Fitting a minibinder to sporulation protein YabP

The surface of YabP that this binder covers has two parts: a strand running into a short loop, and a neighbouring patch where acidic side chains flank a phenylalanine. YabP is a sporulation protein from Bacillota, and the binder is an 81-residue miniprotein. None of these binders has been made or tested, so all structures and binding effects are computed.

Target sequence: MEDKDFDGAEGHVVTITNREQVSIGGVIHVDSFDDQEIIVDTDLGTLNLKGEDLHIKQLSLDEGYLEVEGVVNSVAYSIRPKGRGERAKSLLERILR

Starting binder: SKPFPFELKAKGVTMTVDMELDDEGVVDVEIVDENGNELVFTVEGDDVDVDRQIVDDNAADAFKKAFKVIAHQAKKLLAKQ

Here is the predicted structure of the unmutated complex.
Amino acid sequence: MEDKDFDGAEGHVVTITNREQVSIGGVIHVDSFDDQEIIVDTDLGTLNLKGEDLHIKQLSLDEGYLEVEGVVNSVAYSIRPKGRGERAKSLLERILR
Amino acid sequence: SKPFPFELKAKGVTMTVDMELDDEGVVDVEIVDENGNELVFTVEGDDVDVDRQIVDDNAADAFKKAFKVIAHQAKKLLAKQ
Repeated sequence: MEDKDFDGAEGHVVTITNREQVSIGGVIHVDSFDDQEIIVDTDLGTLNLKGEDLHIKQLSLDEGYLEVEGVVNSVAYSIRPKGRGERAKSLLERILR
Repeated sequence: SKPFPFELKAKGVTMTVDMELDDEGVVDVEIVDENGNELVFTVEGDDVDVDRQIVDDNAADAFKKAFKVIAHQAKKLLAKQ
């Protein structure tokens, strides 16, 4: 099983189908969810999914996978402090660990 | 209040989570798998009370992970009240 790079297997991907289904890969954990907003930590930052009548259909922590149904209004990312953007701002937060 | 069951997969176990906030500010949670394992607990404020736990050794880690995730969410739902 050491075939290098099974491309797309472990990456963060968001697929929106018909604006009614969202499949999200690369999920680290789900921070919160309700029928209007789902907040998900991913390898590439915190993803904010906003919509109406949102329901989690499946969450797999084994595969890092989340499937949501509902009306999708927006998908946005927040900059995570842990990232090494061009600033050292998040370094202070890591030192506090 | 509203049913919103969903599948939660962790540690090789597929669980169904059913979580409901009642009118008294208590979140009732039931987590089951296909093998008859079951964890039922309530959350009120900071208090978590396990009402029923029938979980075999093979599923123990998965149910512990699910418990942590779902209890956290239950507390967030209560904070919106």

The binder's first strand pairs with target Lys57, Leu59 and Leu61 through backbone hydrogen bonds, while its helix lies across target Asp31 to Asp34. Every swap is made in the binder. Each variant is built on the running best, initially the starting design, and compared with it.

What does F6Q do in the binder's first strand?

Result: Computed binding drops sharply. Phe6 rests against target Phe33, Ile56 and Lys57, and with glutamine there the binder cannot be placed reliably. A polar amide is probably a poor substitute for a ring on this largely nonpolar surface.

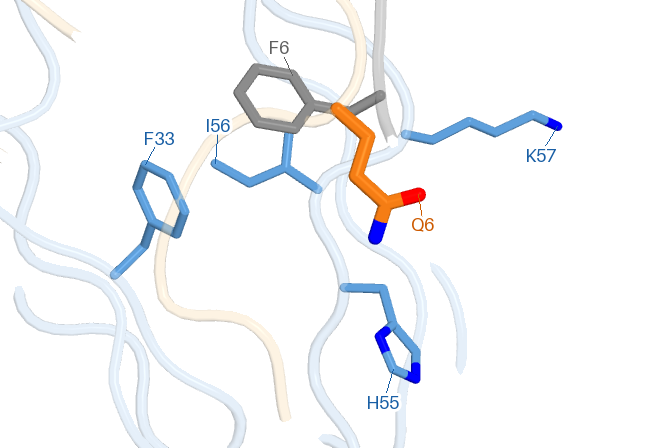
F6Q overlaid on the earlier pose, with the old side chain gray, the new one orange, and target Phe33, His55, Ile56 and Lys57 blue. Throughout, dashed lines are the polar contacts of just the one model drawn; the discussion ignores those that don't recur across predictions.

How do E7Q, A10Q and K76R fare together?

Result: Predicted binding is far weaker. In the starting strand, Glu7 touches target Gln58 and Ala10 touches target Leu61, while Lys76 on the helix forms a salt bridge with target Asp31. The variant has no trustworthy bound arrangement, so the loss cannot be traced to one swap.

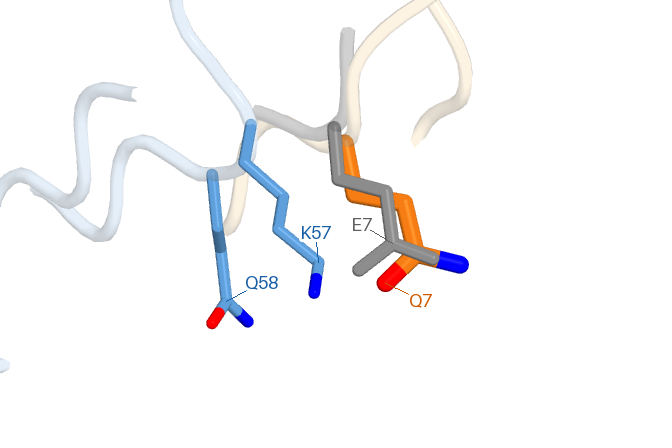
E7Q beside target Lys57 and Gln58.

What follows from F4I, in the loop before the first strand?

Result: Computed binding is about the same. Phe4 only grazes target His55, and isoleucine sits against it more fully, but the added contact brings no evident benefit. The starting design remains the running best.

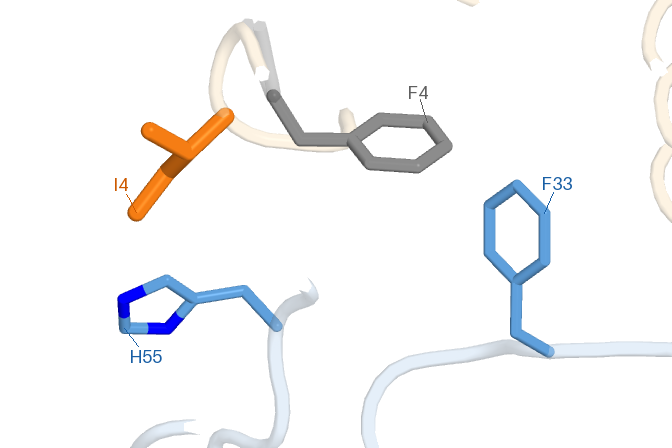
F4I with target Phe33 and His55.

What happens with Q73L on the helix?

Result: Computed binding goes up, and this variant becomes the running best. Gln73 touches target Phe33 and hydrogen-bonds to its backbone. Leucine gives up that bond but lies against target Val30, Ser32 and Phe33. The broader nonpolar fit seems to outweigh both the lost bond and a lost contact between binder Phe6 and target Phe33.

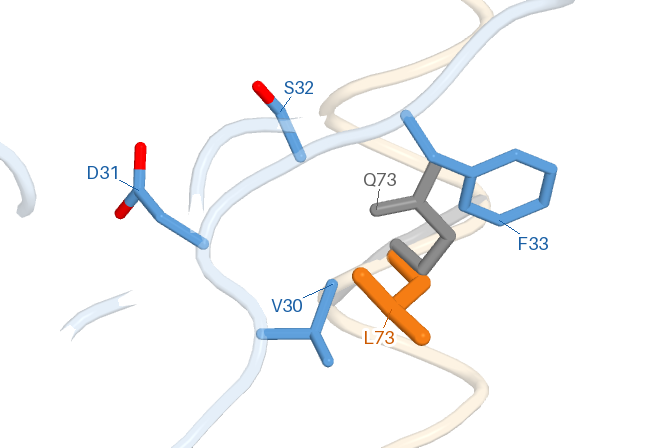
Q73L among target Val30, Asp31, Ser32 and Phe33, with the old binder overlaid on the new pose.

With Leu73 carried forward, what do the helix swaps K65E, K76F and K80I do?

Result: Predicted binding is much weaker. Position 65 still touches target Leu61. Phe76 stays against target Ser32 but loses the salt bridge to Asp31, and Ile80 stays against target Asp34 but loses the bridges to Asp34 and Glu37. Stripping positive charge from a helix facing acidic residues is the likely cause, though no swap is isolated.

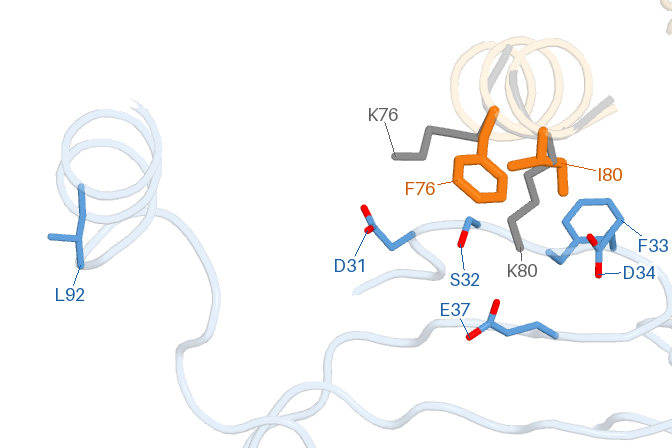
K76F and K80I with target Asp31, Ser32, Asp34 and Glu37.

How does the design respond to K9I, K11G and A71K?

Result: Predicted binding holds roughly level, and the swaps are not kept. Ile9 preserves the strand pairing and adds contact with target Gln58, while Gly11 retains the loop's backbone hydrogen bond to target Asp62. Position 71 has no lasting target contact either way, and binder Lys65 loses touch with target Leu61. The backbone bonds appear to tolerate very different side chains.

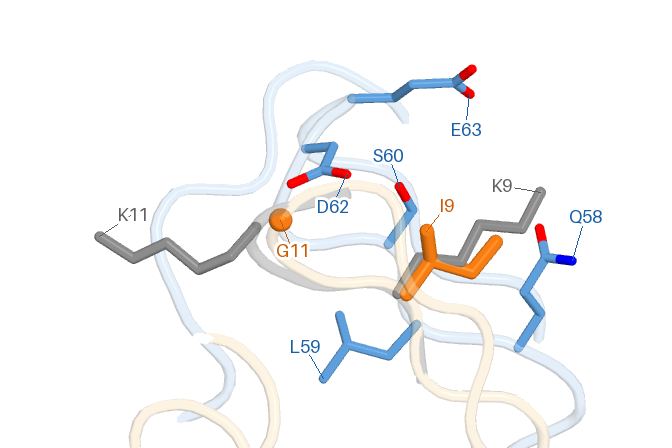
K9I and K11G along target Gln58, Leu59, Ser60 and Asp62.

What is the effect of F6D?

Result: Computed binding goes down steeply. Phe6 leans on target Ile56 and Lys57, whereas aspartate hydrogen-bonds to target His55 and pairs with the Ile56 backbone. Binder Pro3 and Pro5 gain contacts, but Met19 leaves target Phe33 and Lys76 loses its bridge to target Asp31. A small charged group here seems to disturb the wider interface.

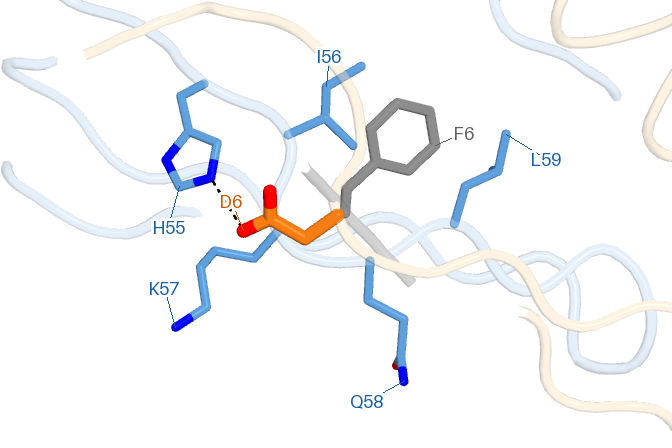
F6D beside target His55, Ile56 and Lys57.

What comes of combining F4W, F6V and G12S?

Result: Predicted binding is far weaker, and no dependable pose emerges. Beforehand, Phe4 has no lasting contact, Phe6 meets target Ile56 and Lys57, and the Gly12 backbone bonds to target Asp62. Losing the ring at position 6 would fit the earlier results, but either loop swap could contribute.

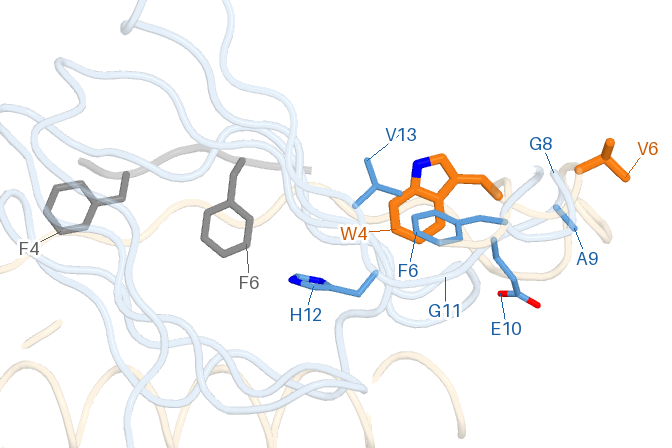
F4W and F6V overlaid on the earlier pose, with the target's own Phe6 and Gly8 to Val13.

What does K76R do alone?

Result: Computed binding hardly moves, so lysine stays. Arginine keeps the salt bridge to target Asp31 and the contact with Ser32, suggesting that either positive side chain serves. This points toward E7Q or A10Q in the earlier triple swap, although that variant lacks Leu73.

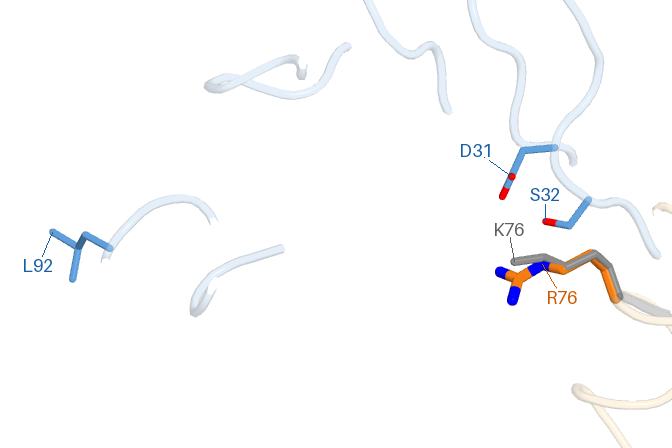
K76R with target Asp31, Ser32 and Leu92.

How does L73K compare with the running best?

Result: There is a large fall in computed binding. Leucine covers target Val30, Ser32 and Phe33, while the lysine variant cannot be positioned with confidence. Burying a charge against valine and phenylalanine is probably costly, even with acidic residues nearby.

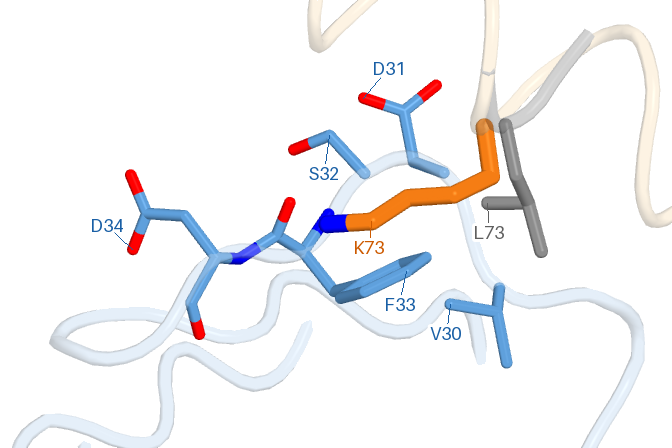
L73K overlaid on the earlier pose, with target Val30 to Asp34.

What happens when F4P, A10E and L73A come together?

Result: Predicted binding is weaker. Ala73 reaches only target Phe33, and Glu10 trades alanine's contact with target Leu61 for a negative charge close to Asp62. Pro4 gains contact with target His55 and Phe6 regains target Phe33. Reduced nonpolar coverage and charge repulsion are both plausible causes.

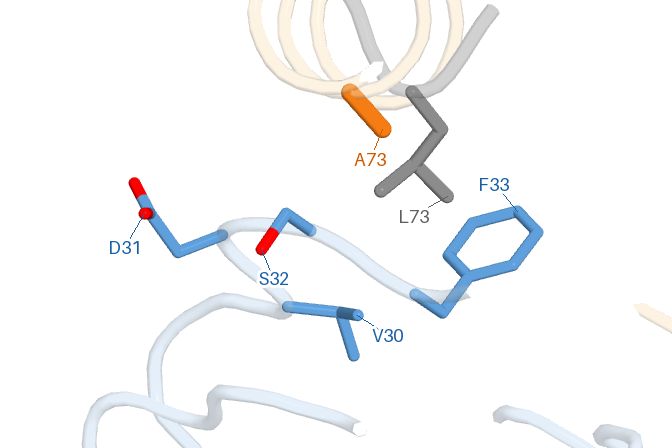
L73A facing target Val30, Ser32 and Phe33.

Where do E7Y, K11N and V69F leave the design?

Result: Computed binding goes down. Tyr7 keeps the strand pairing but loses glutamate's hydrogen bond to target Gln58, and Asn11 keeps the backbone bond to target Asp62. On the helix, Val69 merely brushes target Leu59 and Leu61, whereas phenylalanine presses against His29, Val30 and Leu59. These contacts do not clearly explain the decline.

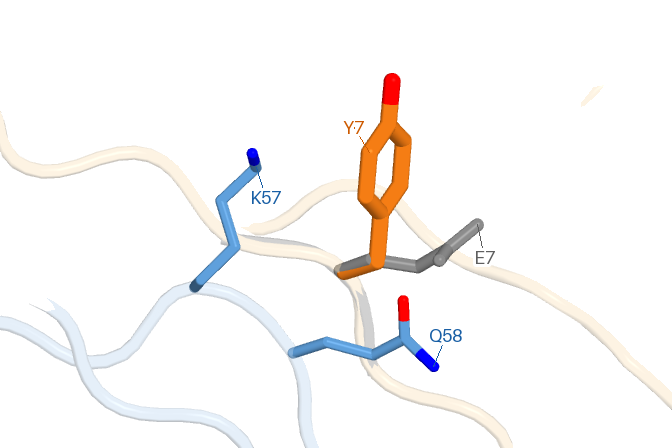
E7Y next to target Lys57 and Gln58.

What about K9Q, K11R and K80Y?

Result: This variant has weaker predicted binding. The backbone bonds at positions 9 and 11 survive, and Gln9 adds a hydrogen bond to target Ser60. Tyr80 touches target Ser32 and Asp34 but cannot replace lysine's salt bridges to Asp34 and Glu37. That lost charge is a reasonable suspect, though it is not tested alone.

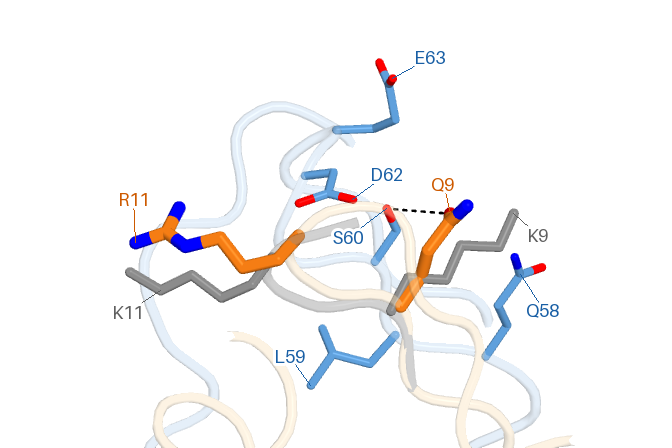
K9Q and K11R along target Gln58, Ser60 and Asp62.

What does E7T change?

Result: Predicted binding is essentially unchanged, and the running best stands. Threonine keeps the backbone pairing with target Lys57 and Leu59 and still touches Gln58. Glutamate's hydrogen bond to Gln58 disappears, so it is probably dispensable.

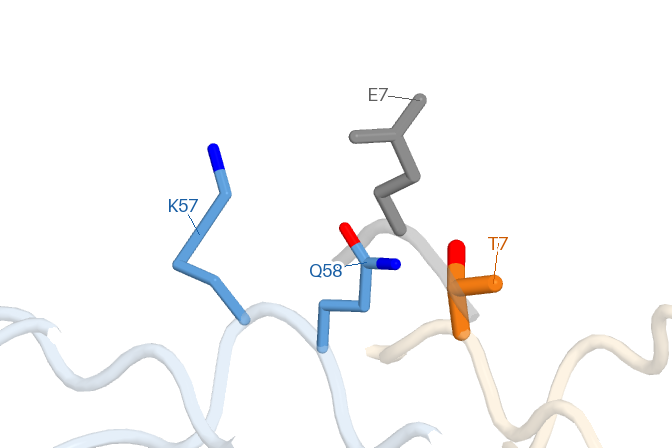
E7T with target Lys57 and Gln58.

How do F6L, E7N and D46N turn out?

Result: Computed binding falls. Leu6 holds on to target Ile56 but no longer reaches Lys57. Asn7 keeps the same contacts as threonine does, and loop position 46 has no steady partner on the target. The smaller side chain at position 6 is a likely, unproven cause.

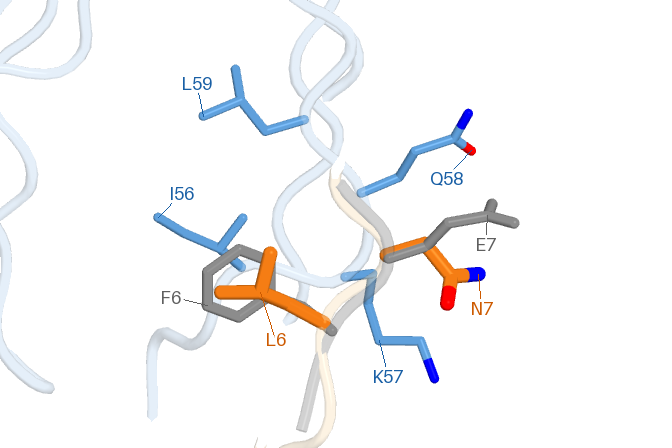
E7N and F6L beside target Ile56 to Leu59.

What do F4Y, E7T and K9I do in combination?

Result: Predicted binding is stronger, and all three swaps join the running best. Thr7 and Ile9 preserve the strand pairing and touch target Gln58 and Ser60, respectively. Tyr4, like the phenylalanine it replaces, makes no lasting contact, so the contacts do not explain the gain. Threonine and isoleucine branch close to the backbone and favor strand geometry, which may steady this segment. Still, E7T alone and K9I in other company change little, so no single swap earns the credit.

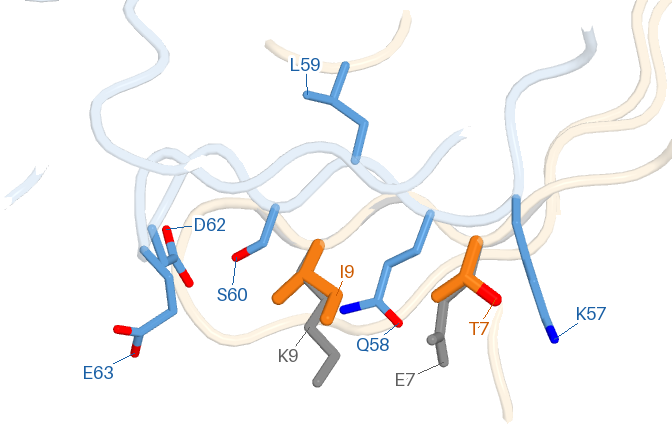
K9I and E7T along target Lys57 to Ser60.

What does L77P do in the helix of this design?

Result: Computed binding goes down, and leucine is retained. Leu77 rests against target Asp34, a contact that proline loses. Proline also lacks the backbone hydrogen used in helical bonding, so it may distort the stretch carrying binder Lys76 and Lys80.

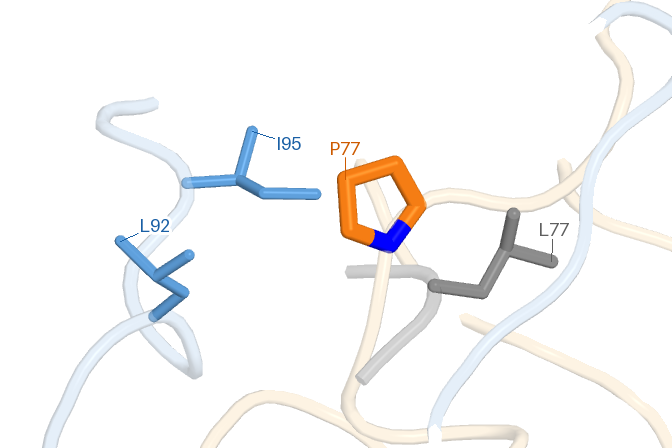
L77P with target Leu92 and Ile95, the old binder overlaid on the new pose.

The best design overall carries F4Y, E7T, K9I and Q73L. Its predicted binding is far stronger than that of the start, and its interface is modelled with confidence.

Final binder: SKPYPFTLIAKGVTMTVDMELDDEGVVDVEIVDENGNELVFTVEGDDVDVDRQIVDDNAADAFKKAFKVIAHLAKKLLAKQ

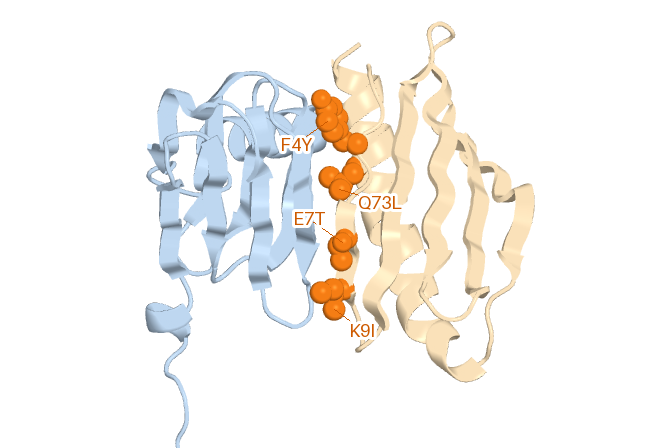
The final complex, with the target pale blue, the binder pale orange, and side chains that differ from the start as orange spheres.

The predictions favor a binder strand whose backbone pairs with target Lys57, Leu59 and Leu61, followed by a loop bonded to target Asp62. Along that strand, they favor phenylalanine at position 6 against target Ile56 and Lys57, and threonine and isoleucine at 7 and 9 in combination with Tyr4. Binder Leu8, Ala10 and Met19 supply further nonpolar contacts, though none is varied alone.

On the helix, the predictions favor leucine at 73 over target Val30 and Phe33, lysine or arginine at 76 facing target Asp31, and probably a positive charge at 80 facing target Asp34. They argue against polar or acidic side chains at 6, lysine at 73 and proline at 77. Less certainly, since the evidence comes from combined swaps, they also discourage shrinking positions 6 or 73, placing an acid at 10, and removing the helix's salt bridges.